The target was the serine/threonine-protein kinase BtrW: MIMKKMPARVESLHELLTFIRAEAKKRGFSESALNRIELVAEEALVNVFVHGYAKGQGQVEVRCLVADDPSLTIEIHDTGVAFDPLSLADPDVQSDLTKRKIGGMGVFFIRKMTDRVAYRREGNSNILAMTFLNR

The starting antibody Fv, numbered sequentially along each chain, was: VH: EVQLVQSGAEVKKPGASVKVSCKASGYTFTSYIVHWVRQAPGQGLEWIGGIVPKLDETFYRRKFQGRVTMTADTSTSTVYMELSSLRSEDTAVYYCARSPISPPTDTYWGQGTLVTVSS VL: DVQVTQSPSSLSASVGDRVTITCRSSESLDFIGGYSSLSWYLHKPGKAPQLLIYEASNRASGVPDRFSGSGSGTDFTLTISSLQPEDFATYYCQQSRDVPLTFGQGTKVEIK

Structure prediction before any mutation:
Amino acid sequence: MIMKKMPARVESLHELLTFIRAEAKKRGFSESALNRIELVAEEALVNVFVHGYAKGQGQVEVRCLVADDPSLTIEIHDTGVAFDPLSLADPDVQSDLTKRKIGGMGVFFIRKMTDRVAYRREGNSNILAMTFLNR
Amino acid sequence: EVQLVQSGAEVKKPGASVKVSCKASGYTFTSYIVHWVRQAPGQGLEWIGGIVPKLDETFYRRKFQGRVTMTADTSTSTVYMELSSLRSEDTAVYYCARSPISPPTDTYWGQGTLVTVSS
Amino acid sequence: DVQVTQSPSSLSASVGDRVTITCRSSESLDFIGGYSSLSWYLHKPGKAPQLLIYEASNRASGVPDRFSGSGSGTDFTLTISSLQPEDFATYYCQQSRDVPLTFGQGTKVEIK
Repeated sequence: MIMKKMPARVESLHELLTFIRAEAKKRGFSESALNRIELVAEEALVNVFVHGYAKGQGQVEVRCLVADDPSLTIEIHDTGVAFDPLSLADPDVQSDLTKRKIGGMGVFFIRKMTDRVAYRREGNSNILAMTFLNR
Repeated sequence: EVQLVQSGAEVKKPGASVKVSCKASGYTFTSYIVHWVRQAPGQGLEWIGGIVPKLDETFYRRKFQGRVTMTADTSTSTVYMELSSLRSEDTAVYYCARSPISPPTDTYWGQGTLVTVSS
Repeated sequence: DVQVTQSPSSLSASVGDRVTITCRSSESLDFIGGYSSLSWYLHKPGKAPQLLIYEASNRASGVPDRFSGSGSGTDFTLTISSLQPEDFATYYCQQSRDVPLTFGQGTKVEIK
């Protein structure tokens, strides 16, 4: 697992996307797959920057996870405003993107362009996990 | 400042095709979607489809599937919409619009292109 | 497909009037995070559409504060608190929850 933590602001975007692209490239993803991974990550990060914190204050952490199969999971961790877990104790929370602060086209696009996507809440952190298969 | 400049008005006969261009200037245009929207005379706005130029990925409204093709040339910062098998009801002003995928805080529109289909 | 329907189709009003336009969606546009994927546009003949409101209640940059949006679920409202001469236009709501994106049929606002 490799991670990078930056301020949750648009100014951090280029460095975070460069980090993600480099990690995916090390795993042998094609140029077209790298472009898709980067664009999906950009959409997820921009939603954190725009919706996650008042006036863009806070931190975001990107984690790149490697499994034994040829895949890459990118997790985006933020401590932004949470959905209240006491009112929605739902075992499907990790698979329900509608609980995360991502606008409608963003949700559609992330689901369309990733192989597996899940959302979970751990303590004060929102975690969006996006898995890309290297076929 | 981002500007989208569309190609000029066109007059076509039924059965022909039209290709409308939309050129972006002012900023790099790599991580967004370009939508095409039309307005026929006396009608409302109708979404036709969109293209993500970075991925060359397209999304078409079902009613246009098979008649519309959207392409992008990133070297000239230009996207194209081609509509084939034209009918009189395709007479409309055609707009391109560029936005972030979500939220649409920076949505920019072209000036519109009148396409007239008449026999 | 998600459909949105506006009311009224047209209205006449005087400068200074409060104007209310409604938009109803065939399916909920809400996300649990408190967002609704509903935008409002202003469109004048010969000009490109102009975004007024995004995510149900957020004014786009440069939009006067006499424009406000409200609502959630399936019911949304655009309000113009004090109509100005430049507000003569057709107004559209637009959902962006799902592809295809869909617009309401429009509301033409005419100045008396």

All structures and outcomes described here were predicted by computation, and none was measured in an experiment.

The first candidate changed heavy Leu55 to Trp and scored far below the starting design, the initial reference. In CDR-H2, the leucine had rested against target Asn35, Arg36, Leu39, Phe109 and Met113. With tryptophan, the complex could not be modelled reliably, suggesting that the ring was too large for this helical surface.

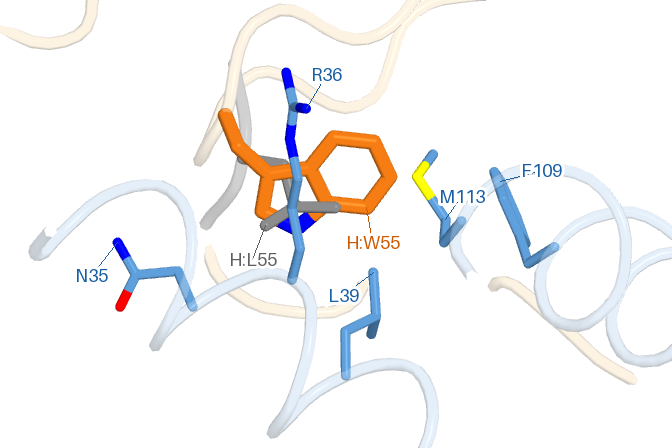
Heavy Leu55 to Trp, with the old side chain gray, the new one orange, and target residues, including Leu39 and Met113, blue. Each close-up shows one of several predicted models, with close polar atoms joined by dashes; the text goes by what most predictions agree on, which may be fewer bonds.

Heavy Leu55 to Phe, light Phe31 to Tyr and light Arg97 to Gly together greatly reduced predicted binding. Light Phe31 had lain against target Thr98, Gly103, Gly104 and Val107, while light Arg97 made only marginal contact. Again no dependable structure emerged. Another aromatic at heavy 55 was a plausible cause, although the light changes may have contributed.

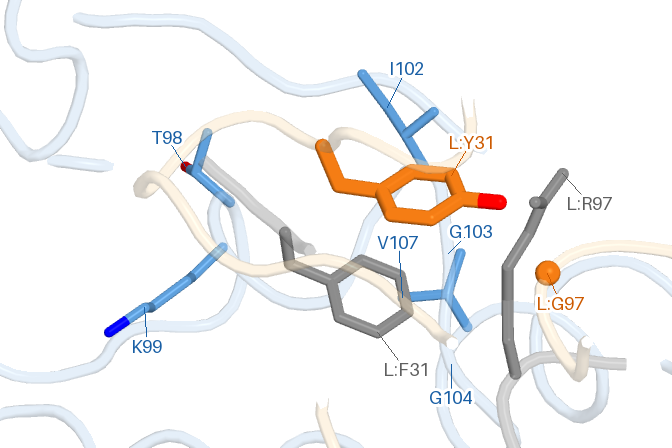
Light Phe31 to Tyr and Arg97 to Gly, near target Thr98, Gly103, Gly104 and Val107.

With heavy Leu55 to Val, the modelled interaction got stronger, and this candidate became the reference. Valine gave up target Phe109 but kept the leucine's other partners. Nearby, heavy Glu57 gained a salt bridge to target Lys112, although light Tyr35 lost its hydrogen bond to the backbone of target His51. The shorter side chain may have let CDR-H2 settle more comfortably.

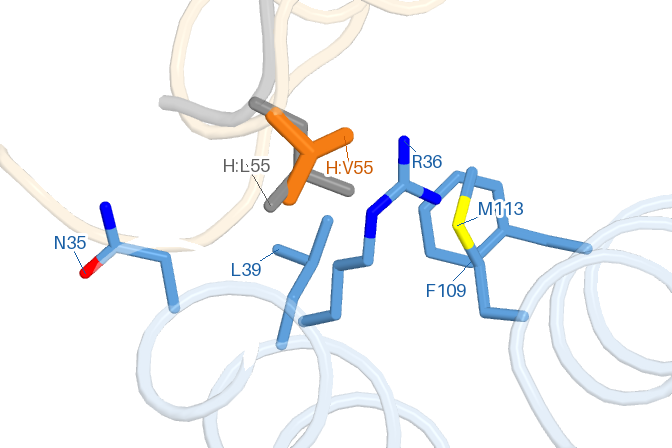
Heavy Leu55 to Val, with target Asn35, Arg36, Leu39, Phe109 and Met113.

Changing light Tyr35 to Glu reduced predicted binding. This CDR-L1 position still touched target His51, but light Glu55 stopped packing against that histidine, and light Val99 lost target Phe108. An aromatic ring probably covered the histidine better than a carboxylate, which is costly to remove from water.

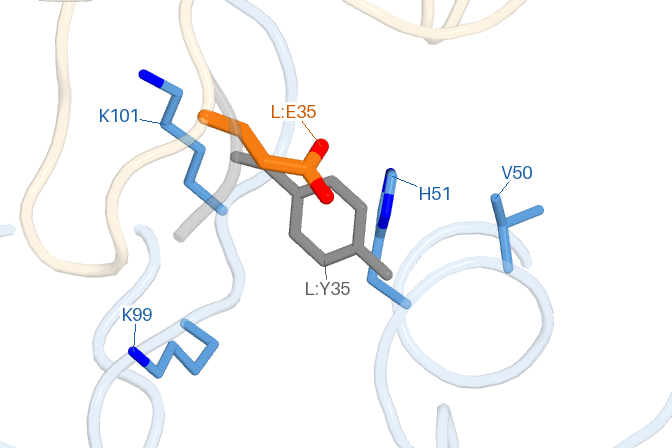
Light Tyr35 to Glu, beside target Val50 and His51.

Heavy Ser102 to Tyr, in CDR-H3, scored far below the reference. Its backbone hydrogen bond to target Glu43 survived, and the ring added contact with target Gly104, while light Ile32 lost target Lys101. These contacts did little to explain so large a drop, though crowding was a possibility.

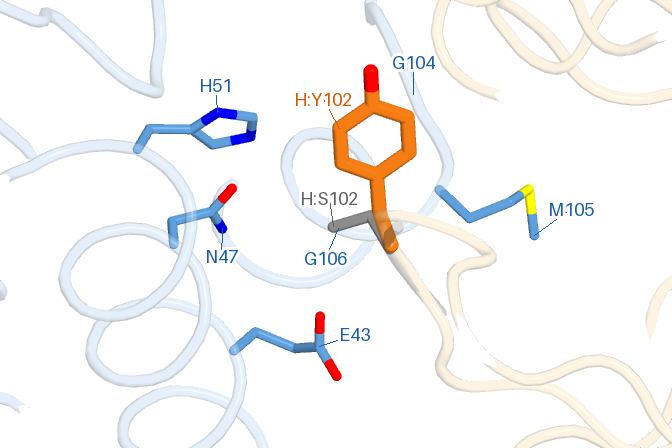
Heavy Ser102 to Tyr, among target Glu43, Gly104 and Met105.

The modelled interaction became much weaker with heavy Ser31 to Ala, heavy Lys54 to Leu and light Asp98 to Glu. Each change removed a polar link: the serine's hydrogen bond to target Glu42, the lysine's salt bridge to target Glu38, and the aspartate's salt bridge to target Lys99. The antibody also shifted on the target. Nonpolar side chains presumably suited the two target glutamates poorly, but no single change could be blamed.

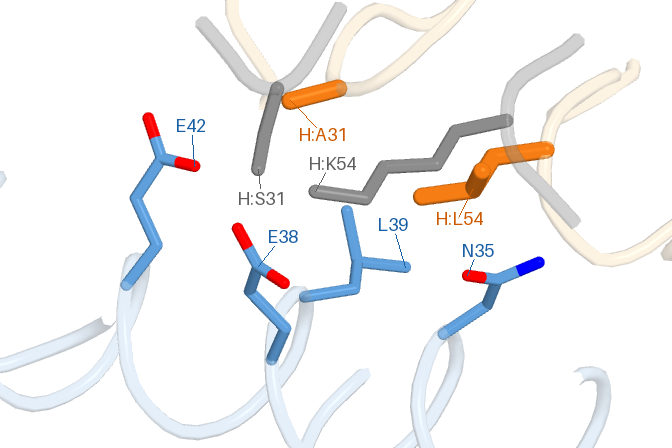
Heavy Lys54 to Leu and Ser31 to Ala, with target Asn35, Glu38, Leu39 and Glu42.

Light Gly33 to Tyr left predicted binding essentially unchanged, and the reference was kept. The CDR-L1 glycine had no consistent partner, whereas tyrosine reached target His51 and Gly52. Its neighbour, light Ile32, lost target Lys101, and the added contact brought no net benefit.

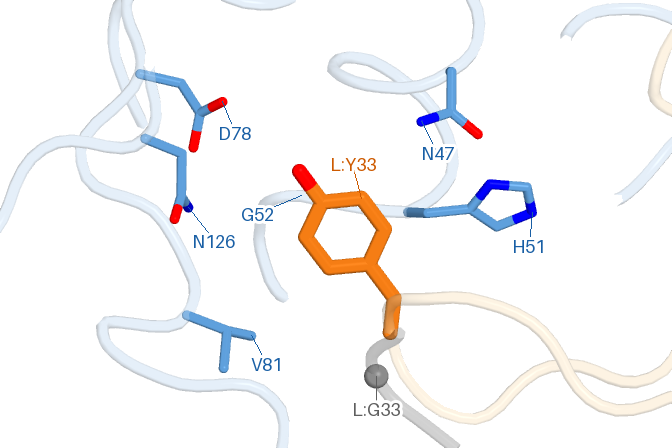
Light Gly33 to Tyr, near target His51 and Gly52.

Heavy Ile101 to Leu scored about level with the reference and was not retained. Isoleucine had touched target Glu43, Met105 and Phe109; leucine kept the phenylalanine and exchanged the others for target Leu39. This largely hydrophobic patch apparently accepted either aliphatic shape.

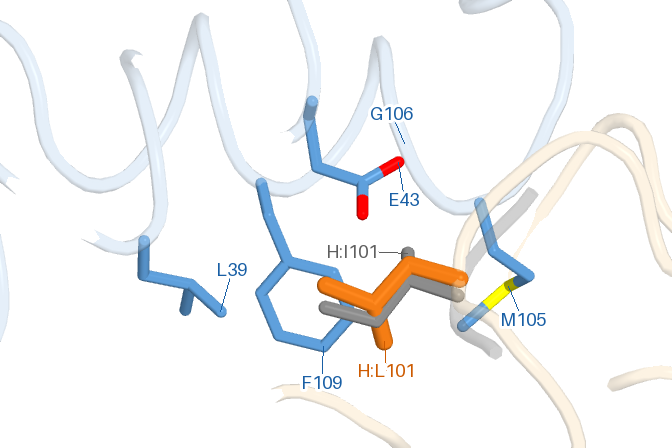
Heavy Ile101 to Leu, with target Leu39, Glu43, Met105 and Phe109.

Combining heavy Ser102 to Thr, light Gly33 to Ala and light Arg97 to Lys weakened the modelled interaction. Threonine preserved the backbone hydrogen bond to target Glu43 and added a bond to the backbone of target Gly106, while both new light residues only grazed the target. The contacts gave no clear cause, although a preference for a small residue at heavy 102 would also fit the tyrosine result there.

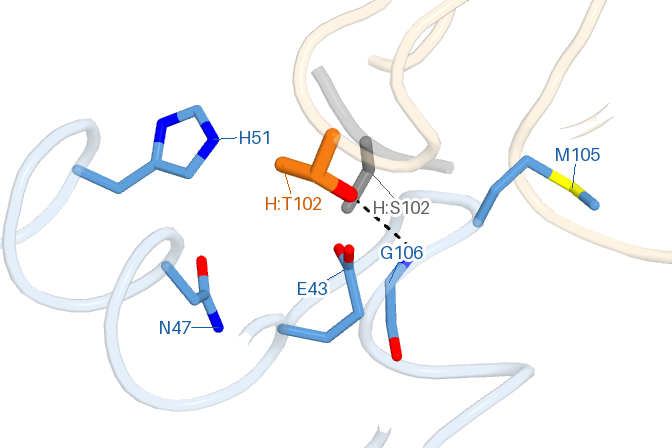
Heavy Ser102 to Thr, beside target Glu43 and Gly106.

After heavy Ile101 to Tyr, predicted binding was sharply reduced. The ring met target Leu39, Glu43 and Phe109 but no longer Met105, and heavy Lys54 lost its contact with target Leu39. Since leucine had been tolerated, the bulk or the hydroxyl of tyrosine was the likelier problem.

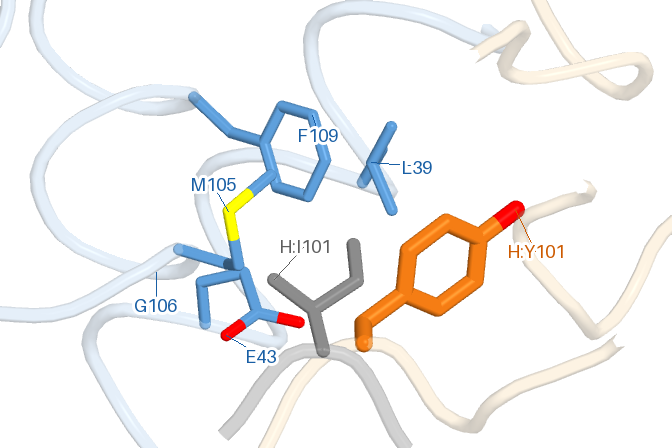
Heavy Ile101 to Tyr, among target Leu39, Glu43, Met105 and Phe109.

Heavy Phe29 to Lys scored above the reference and was carried forward alongside heavy Val55. The CDR-H1 phenylalanine had made no lasting target contact, and lysine only brushed target Glu11 and Leu13. Attraction to the glutamate may have helped, but the contacts left the gain largely unexplained, especially as light Ser96 lost its backbone hydrogen bond with target Met105.

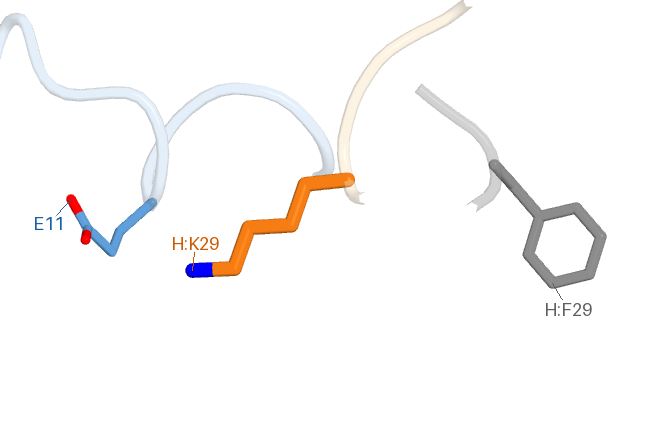
Heavy Phe29 to Lys near target Glu11, with the previous antibody superimposed on the new model.

A candidate carrying heavy Val52 to Leu, heavy Val55 to Ala and light Ser37 to Gly scored far below this reference. Leucine added contact with target Met113, but alanine lost target Asn35 and only skimmed Arg36, Leu39 and Met113. Glycine gave up faint contacts with target Gly103 and Gly104. Alanine may have been too small to fill heavy 55, though it was not tested alone.

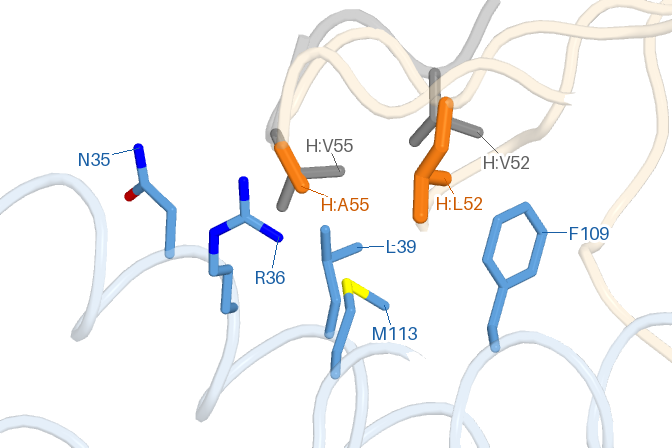
Heavy Val55 to Ala and Val52 to Leu, with target Arg36, Leu39, Phe109 and Met113.

Heavy Pro103 to Arg, light Val99 to Pro and light Pro100 to Phe improved predicted binding, and all three entered the reference. Arginine maintained the contact with target Val50. In CDR-L3, the new proline kept target Met105 and Phe108 and added Phe109, while light Phe100 just reached target Phe108. Heavy Ser102 and light Tyr35 gained target Val46 and Val50, respectively, although light Glu55 lost its hydrogen bond to target His51. Moving prolines may have reshaped both loops for broader hydrophobic contact, but the credit belonged to the set.

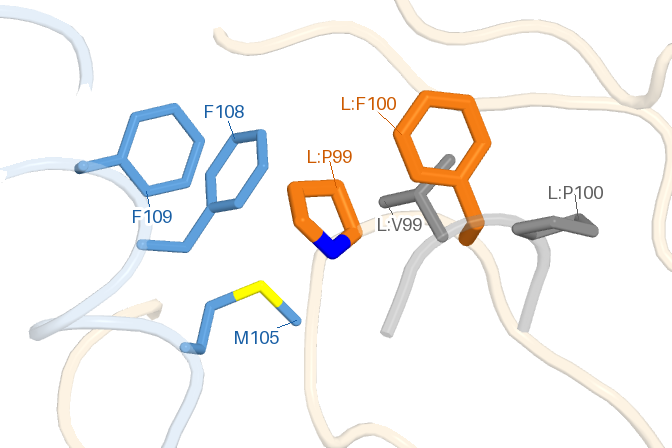
Light Val99 to Pro and Pro100 to Phe near target Met105, Phe108 and Phe109, with the previous antibody superimposed on the new model.

With heavy Ile101 to Lys, light Gly33 to Thr and light Pro99 to Ile, the modelled interaction got much weaker. Lysine formed a salt bridge with target Glu43 but left Met105, and threonine rested on target His51. Light Ile99 lost target Phe108 and scarcely reached Met105 and Phe109. The new charge pair probably could not repay the lost hydrophobic packing, although the changes were not separated.

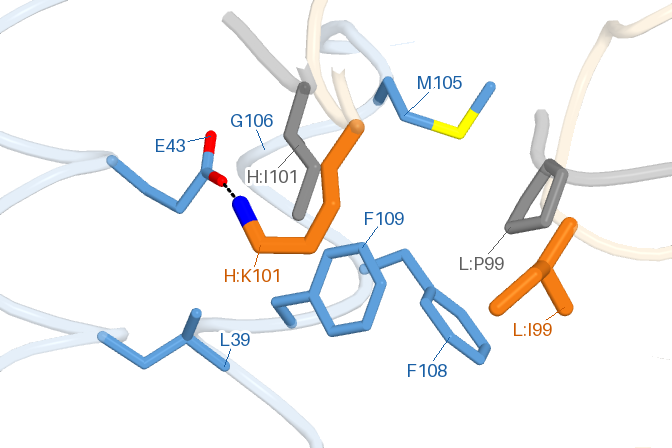
Heavy Ile101 to Lys and light Pro99 to Ile, with target Glu43, Met105, Phe108 and Phe109.

The best design therefore carried heavy Lys29, Val55 and Arg103 with light Pro99 and Phe100. It scored far above the start, and its interface was modelled with confidence: VH: EVQLVQSGAEVKKPGASVKVSCKASGYTKTSYIVHWVRQAPGQGLEWIGGIVPKVDETFYRRKFQGRVTMTADTSTSTVYMELSSLRSEDTAVYYCARSPISRPTDTYWGQGTLVTVSS VL: DVQVTQSPSSLSASVGDRVTITCRSSESLDFIGGYSSLSWYLHKPGKAPQLLIYEASNRASGVPDRFSGSGSGTDFTLTISSLQPEDFATYYCQQSRDPFLTFGQGTKVEIK

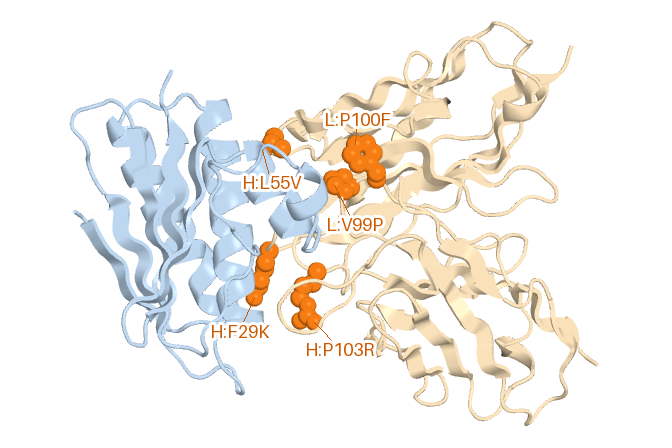
The final complex, with the target pale blue, the antibody pale orange, and side chains that differ from the start as orange spheres.

Overall, the predictions favored close hydrophobic packing over target Leu39, Met105, Phe108, Phe109 and Met113. This came from valines at heavy 52 and 55, phenylalanine at heavy 59, isoleucine or leucine at heavy 101, and proline at light 99, which arrived together with light Phe100 and heavy Arg103. Around that patch they favored polar partners: heavy Ser31 for target Glu42, heavy Lys54 for target Glu38, heavy Glu57 for target Lys112, and the backbone of a small heavy Ser102 for target Glu43. Light Tyr35 supplied a ring against target Vall50's helix, touching Val50 and His51, and lysine was preferred to phenylalanine at the peripheral heavy 29.

The predictions disfavored large aromatics at heavy 55, 101 and 102, and glutamate at light 35. Less certainly, because the changes came in groups, they also argued against alanine at heavy 55, lysine at heavy 101, and removing the polar partners of the target's glutamates.